Side-chain choices in a minibinder for an SCP2 domain

How does a small protein cover an oily patch that lies among charged and polar groups? That is the problem posed by this site on an SCP2 domain-containing protein from Acidimicrobiia, where phenylalanines, leucines and a proline sit beside arginines and an aspartate. All structures and outcomes here are computed rather than measured, and reflect how a prediction model judges each variant's interface.

Target sequence: MTAARPPADMPVFPSDEWVDWLDAALSECRVDDSVGLVLEYHASDDDGSVFCWHVRIASGRVSAAVGRAGEAHGQPVLTLASDRDTAQAIAIEGESAQRAFAEGRLRFSGDPRLLLAARPAMEAIGAVLAGAD

Starting minibinder, 92 residues: SKEEELVKSILDEILQKVKSEEGLFIFLVIALAFELGEVETKEEVVEFAIELEDDDEIIEVLEGLIEMKEELSEETLEFLEYFLKVVKKNKQ

The two are predicted to dock like this:
Amino acid sequence: MTAARPPADMPVFPSDEWVDWLDAALSECRVDDSVGLVLEYHASDDDGSVFCWHVRIASGRVSAAVGRAGEAHGQPVLTLASDRDTAQAIAIEGESAQRAFAEGRLRFSGDPRLLLAARPAMEAIGAVLAGAD
Amino acid sequence: SKEEELVKSILDEILQKVKSEEGLFIFLVIALAFELGEVETKEEVVEFAIELEDDDEIIEVLEGLIEMKEELSEETLEFLEYFLKVVKKNKQ
Repeated sequence: MTAARPPADMPVFPSDEWVDWLDAALSECRVDDSVGLVLEYHASDDDGSVFCWHVRIASGRVSAAVGRAGEAHGQPVLTLASDRDTAQAIAIEGESAQRAFAEGRLRFSGDPRLLLAARPAMEAIGAVLAGAD
Repeated sequence: SKEEELVKSILDEILQKVKSEEGLFIFLVIALAFELGEVETKEEVVEFAIELEDDDEIIEVLEGLIEMKEELSEETLEFLEYFLKVVKKNKQ
């Protein structure tokens, strides 16, 4: 995977506009139809505020929306939490989420088997972010 | 516990050293299970991993890590050799 800097039209992270941009970038992504789960991201700041967004994997599609996945009832949720600097490094600078976890900067919660099911969607997200110039 | 601390250090080292995508994902899932308290001991880690992935894939990952033995602590190498022995016995 070739590292890339963010494109000029990428909205500032974190923002609702950035999540909408990500959703649009994922609109052509396809994954296995049998996968149904939500990735919920929390980016916390020093003042205790938290920016949340989630990625829904369903019916072979991947989409993104602002906020917690409260309406994801009936689908399992895997939560990914980090500080804002780590989230920004992943979203803007192409840092590997797996490496951030290995270094203790990213935490996952939920059924660990969901990580395997989510793998293709996480790779697609990573490709979008790395390909953004 | 002291064993939990040792297992954590072993898993952290493996995550830092593993080069393959398959190995990284396998040990990410194991490390998450450990953080959530689903596994606590070396034996439980291995039992969890065997249920998780195909034996041949696990063997390939473990052999790749063991080839890096000069970069690994004694505790991690001992764990990897134990893990490999159990997986090979399970496959038969």

The binder meets the site mainly through helix 2. Each variant is made from the working design, the best so far, and its mutations are carried forward only if it does better.

1. Does F25N/E53F tend to improve or spoil binding? It tends to spoil predicted binding. Binder F25, in helix 2, rests against target R119, while binder E53, in a loop, grazes target L116. The variant removes one aromatic ring and adds another, and with no reliable placement on the target, its contacts cannot separate the two effects.

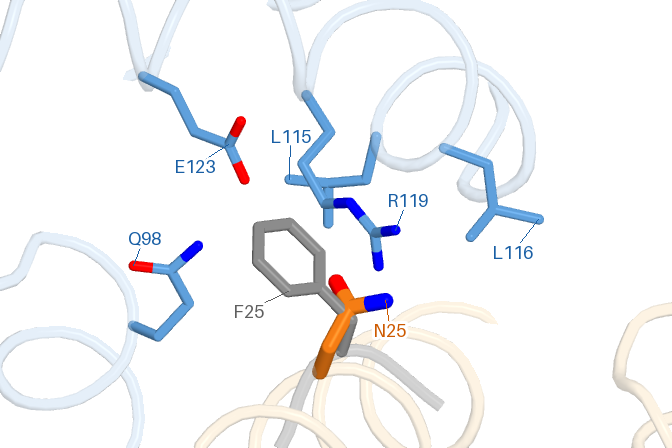
F25N near target L115, L116 and R119, with the old side chain gray, the new one orange and target residues blue. In every panel, a dashed line is a polar contact in that particular model; a bond that most other predictions lack is treated as absent in the text.

2. How does E53F alone alter recognition of the target? Predicted recognition improves, and E53F joins the working design. Where glutamate only skimmed target L116, phenylalanine settles against it, plausibly burying more nonpolar surface. This also points to F25N as the harmful half of the previous pair.

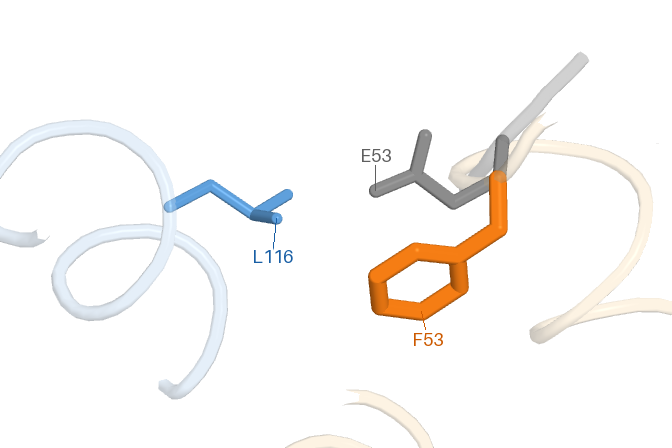
E53F beside target L116.

3. Does L15Q/F25Y leave binding unchanged? No, predicted binding goes down. In helix 1, binder L15 brushes target R99, F101 and A102, whereas glutamine leans on A102. Binder F25 now covers target L115, L116 and R119, but tyrosine trades the leucines for Q98. Losing that hydrophobic contact may be the cost, though neither mutation is tested alone.

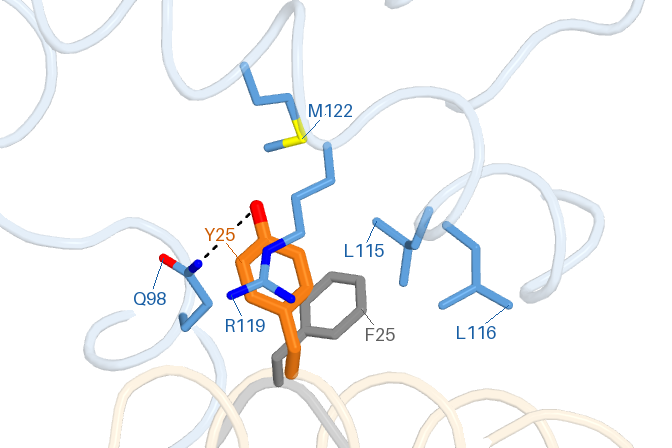
F25Y with target Q98, L115, L116 and R119.

4. Would you expect L24K/F25Q to loosen the binder's hold? Yes, the predicted hold loosens greatly, and no dependable pose emerges. Binder L24, in helix 2, lies against target Q98 and R99. Lysine could bring positive charge near that arginine, while glutamine at 25 would offer the target's leucines a polar partner.

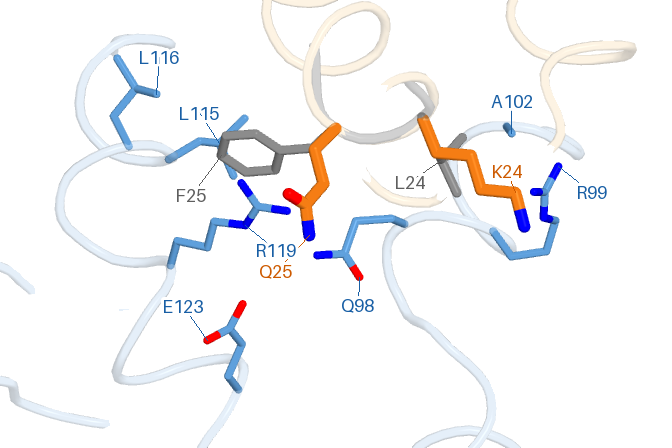
L24K/F25Q laid onto the earlier pose, near target Q98, R99, L115 and L116.

5. Does L15F/E35R help or harm binding? In the prediction it seems to do neither, so the working design stays. Phenylalanine at binder position 15 makes fuller contact with target F101 and A102. In helix 2, E35 only grazes target F101 and F108, while arginine lies against F101. Closer contact evidently does not guarantee a better design.

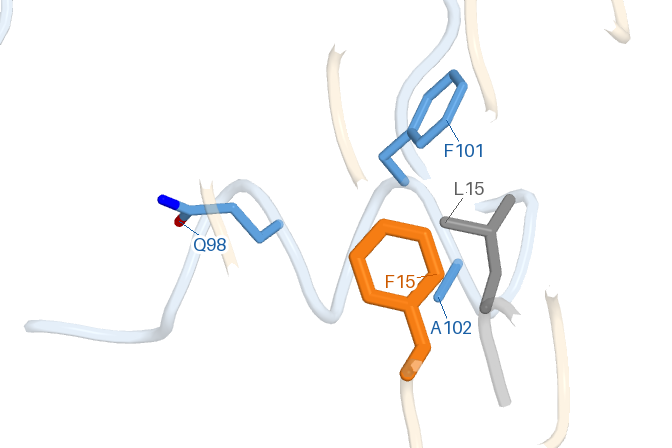
L15F beside target Q98, F101 and A102.

6. What does L32E do to recognition? Modelled recognition worsens, and the binder's position becomes uncertain. Binder L32, in helix 2, nestles against target F108 and P112. A carboxylate there would probably have to shed water, with little compensation from either nonpolar ring.

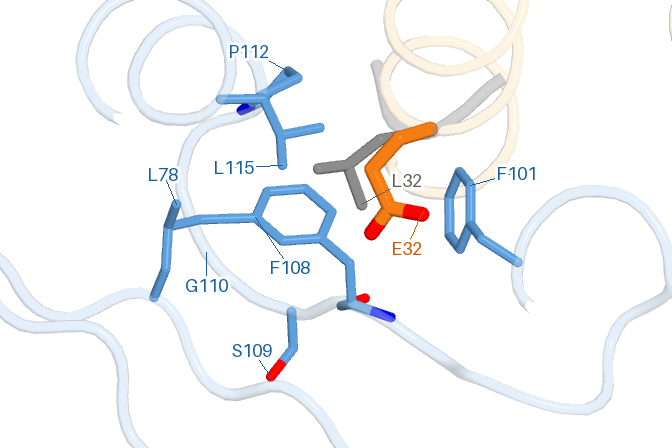
L32E among target F101, F108, P112 and L115.

7. Is binding the same after F25D/E38L? No, predicted binding falls sharply. Binder E38, in a loop, touches target P112 and forms a salt bridge with R113, although it also lies near the like-charged D111. Leucine cannot make that bridge, and aspartate at 25 removes the ring covering the target's leucines. Both may matter, but there is no trustworthy pose to inspect.

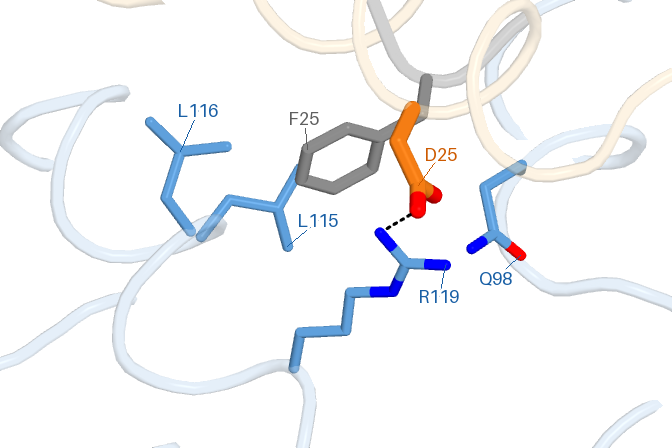
F25D near target L115, L116 and R119.

8. Would V29F weaken the binder's grip? Yes, the computed grip is far weaker, with no clear docking arrangement. Binder V29, in helix 2, fits against target P112 and L115. Phenylalanine is also hydrophobic, so size is the likelier problem: a large ring could hold the helix away from the surface.

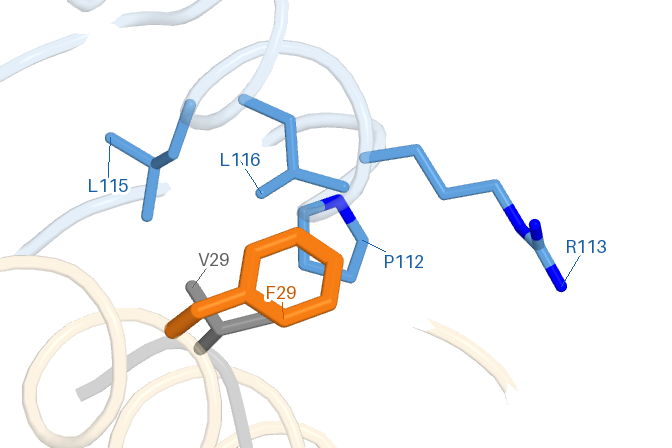
V29F among target P112, R113, L115 and L116.

9. Is E35F likely to improve binding or spoil it? It spoils predicted binding badly. Binder E35 just reaches target F101 and F108, so another aromatic ring might seem a natural partner, yet the variant cannot be placed reliably. Since arginine was tolerated here alongside L15F, rigid bulk or lost polarity may matter more than charge.

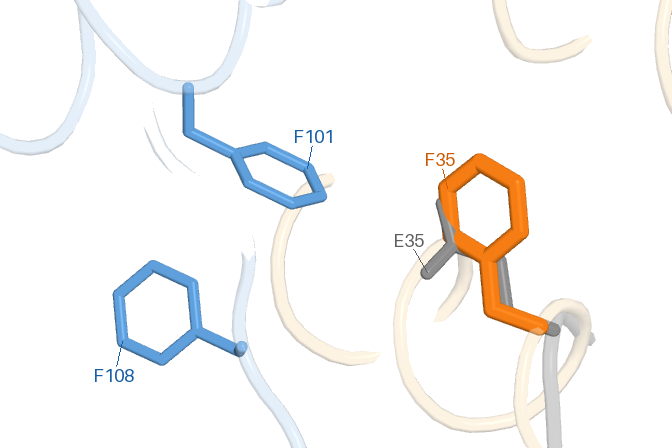
E35F beside target F101 and F108.

10. How does L24I/E35M change recognition? Predicted recognition becomes much worse, leaving the pose unresolved. Isoleucine branches closer to the binder's backbone, which could disturb the fit against target Q98 and R99. Methionine removes the polar tip near target F101. Either mutation could be responsible.

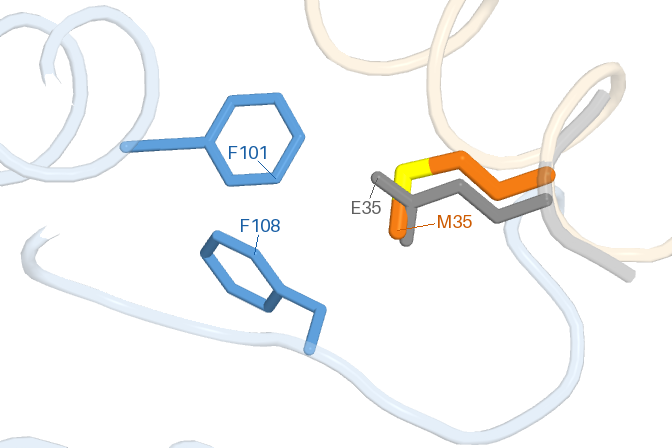
E35M beside target F101 and F108.

11. Does F25E leave binding as it was? No, computed binding drops, and no convincing complex appears. Glutamate might in principle pair with target R119, but binder F25 also covers target L115 and L116. A possible charge pair seems a poor exchange for that nonpolar contact.

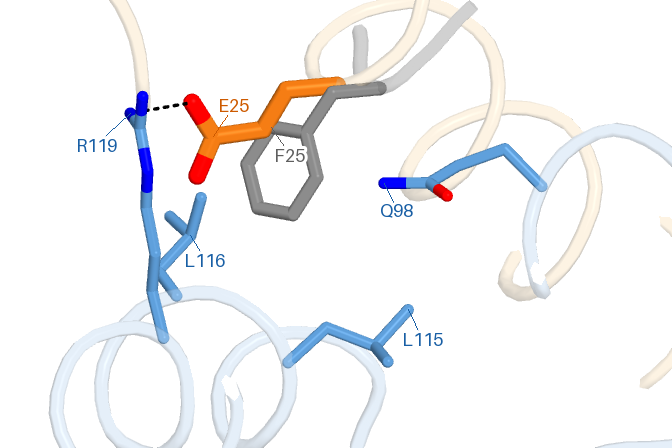
F25E near target L115, L116 and R119.

12. Should F25Y/L52V loosen the hold? Yes, the modelled hold loosens. Binder Y25 keeps the phenylalanine's partners and adds hydrogen bonds to the backbone of target L115 and L116. In helix 3, valine at 52 meets target L116 as leucine did. The contacts do not explain the loss.

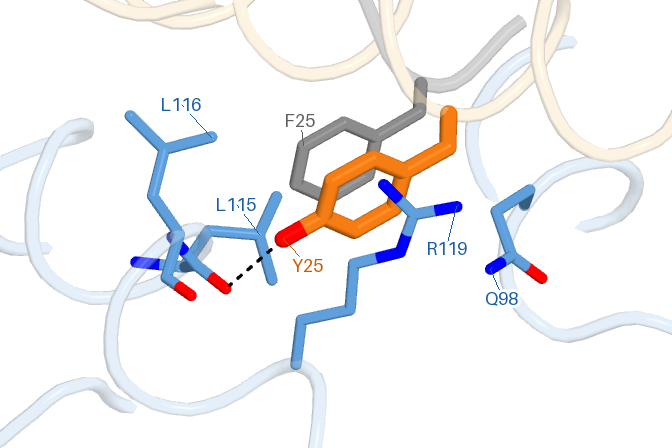
F25Y with target L115, L116 and R119.

13. Does F25D/E38M tend to strengthen or weaken binding? It weakens predicted binding, and the placement is uncertain. Again the binder gives up both its ring against target L115 and L116 and its charge partner for R113. The decline is smaller than with F25D/E38L, perhaps because flexible methionine is easier to accommodate.

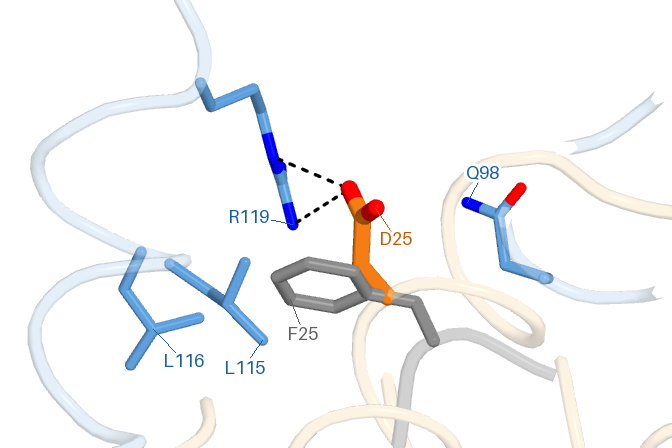
F25D with target Q98, L115, L116 and R119.

14. How does K19S/F48R affect recognition? Computed recognition worsens. Binder K19, in a loop, has no lasting target contact, and serine only brushes R99. In helix 3, binder F48 lies against target R113, so arginine there brings two positive charges together. Repulsion is a plausible contributor, and binder A33 also loses contact with target P112.

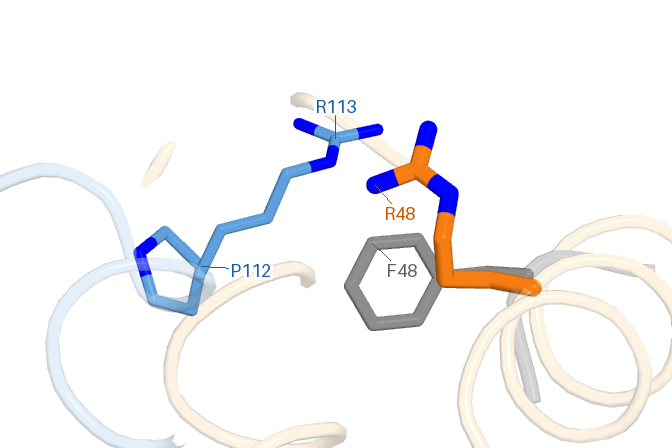
F48R beside target P112 and R113.

15. Is binding unchanged by E35F/F48D? No, predicted binding falls steeply, with no credible pose. Aspartate at binder position 48 could complement target R113, at the price of the ring that rested there. But E35F, near target F101, is already very damaging alone, so this pair says little about F48D.

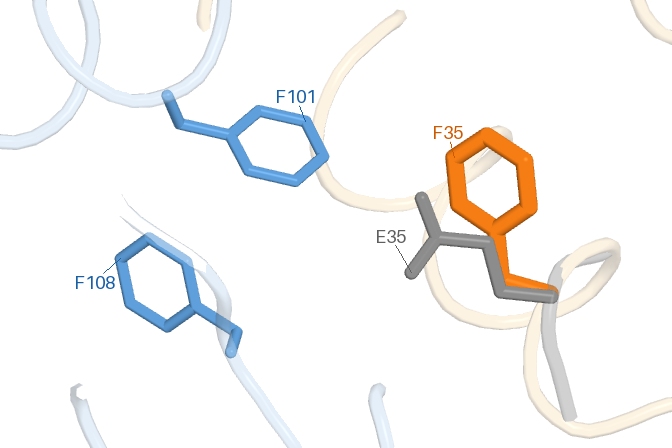
E35F laid onto the earlier pose, beside target F101 and F108.

16. Would you expect E22S/V29Y to relax the grip? Yes, the predicted grip is much weaker, and the binder has no well-defined position. Serine removes the salt bridge from binder E22, in helix 2, to target R119. Tyrosine probably crowds target P112 and L115, as suspected for V29F, although the lost bridge may also contribute.

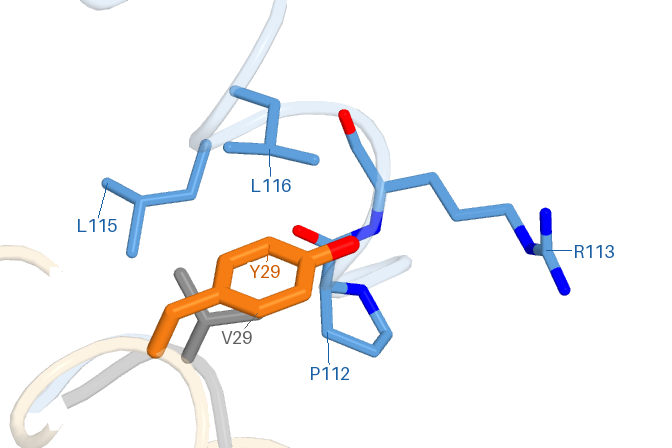
V29Y among target P112, R113, L115 and L116.

17. Does L28V/L32V tend to improve or spoil binding? It improves predicted binding greatly, and both helix 2 mutations enter the working design. Binder V28 keeps target Q98 and F101 but releases F108 and L115, while V32 adds F101 and L115 to F108 and P112. Binder E35 now rests on F101 too. Shorter side chains may let the helix seat more snugly, though the credit belongs to the pair.

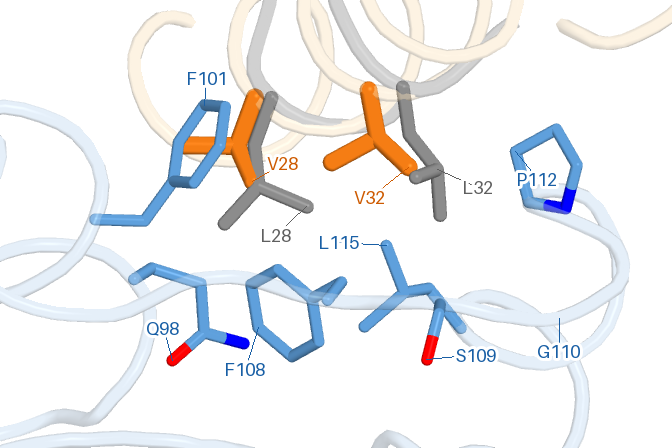
L28V/L32V among target Q98, F101, F108, P112 and L115.

18. How does E35Q/L36N alter recognition? Predicted recognition improves, and both mutations are kept. Binder Q35 stays against target F101. In helix 2, L36 only skimmed target F108, G110 and P112, whereas asparagine hydrogen-bonds to the G110 backbone. That bond may help, but its effect is not isolated. Elsewhere, binder V28 gains target F108 and V29 gains P112, while V32 loses L115 and E38 loses P112.

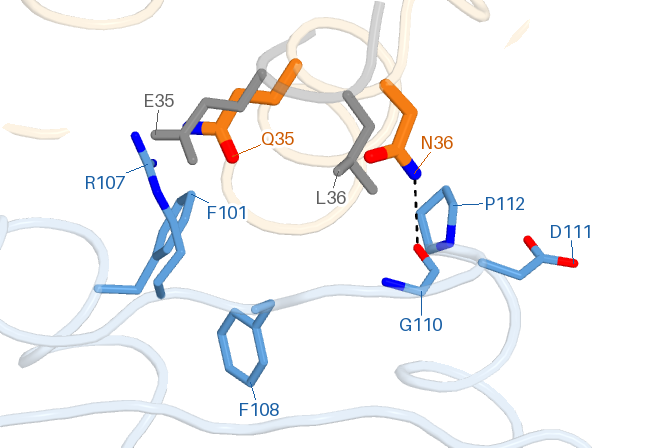
E35Q/L36N near target F101, F108, G110 and P112.

19. Does V28S leave binding unchanged? Yes, predicted binding is about the same, and the working design keeps valine. Serine at binder position 28 retains target Q98 and F101 while losing F108, which suggests that this last contact is dispensable here.

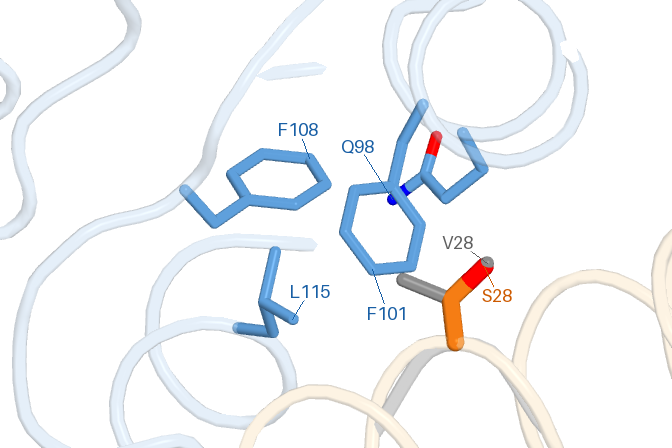
V28S beside target Q98, F101 and F108.

The best design overall is variant 18, carrying L28V/L32V/E35Q/L36N/E53F. Its predicted binding is far better than that of the starting design, and its interface is modelled with confidence.

Final sequence: SKEEELVKSILDEILQKVKSEEGLFIFVVIAVAFQNGEVETKEEVVEFAIELFDDDEIIEVLEGLIEMKEELSEETLEFLEYFLKVVKKNKQ

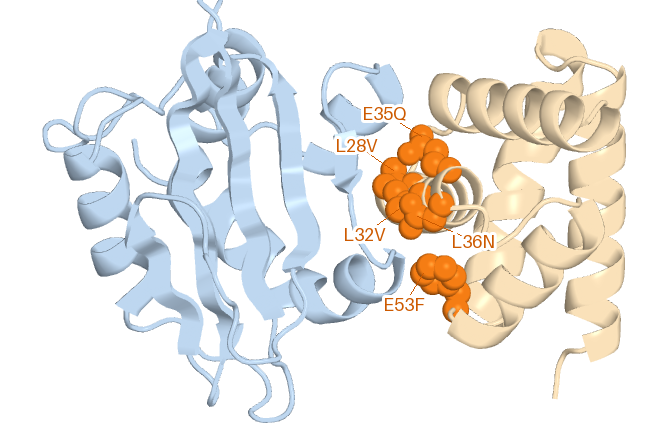
The final complex, with the target pale blue, the binder pale orange and side chains that differ from the start as orange spheres.

What, then, does this target want from a binder? The predictions favor a compact hydrophobic face on helix 2. Valines at binder positions 28, 29 and 32 together cover target F101, F108, P112, L115 and L116, with serine also tolerated at 28. They favor phenylalanine at 25, across target L115, L116 and R119, and at 53, against L116.

Around that core, they favor the polar binder pair Q35 and N36, which meet target F101 and the G110 backbone. The best design also keeps L24, F48 and L52, along with salt bridges from binder E22 to target R119 and from E38 to R113, although these positions were changed only in combinations.

The predictions argue against aromatic bulk at binder positions 29 and 35, polar or acidic replacements at 25, and glutamate at 32. Less directly, they warn against positive charge at 24 or 48, facing the target's arginines.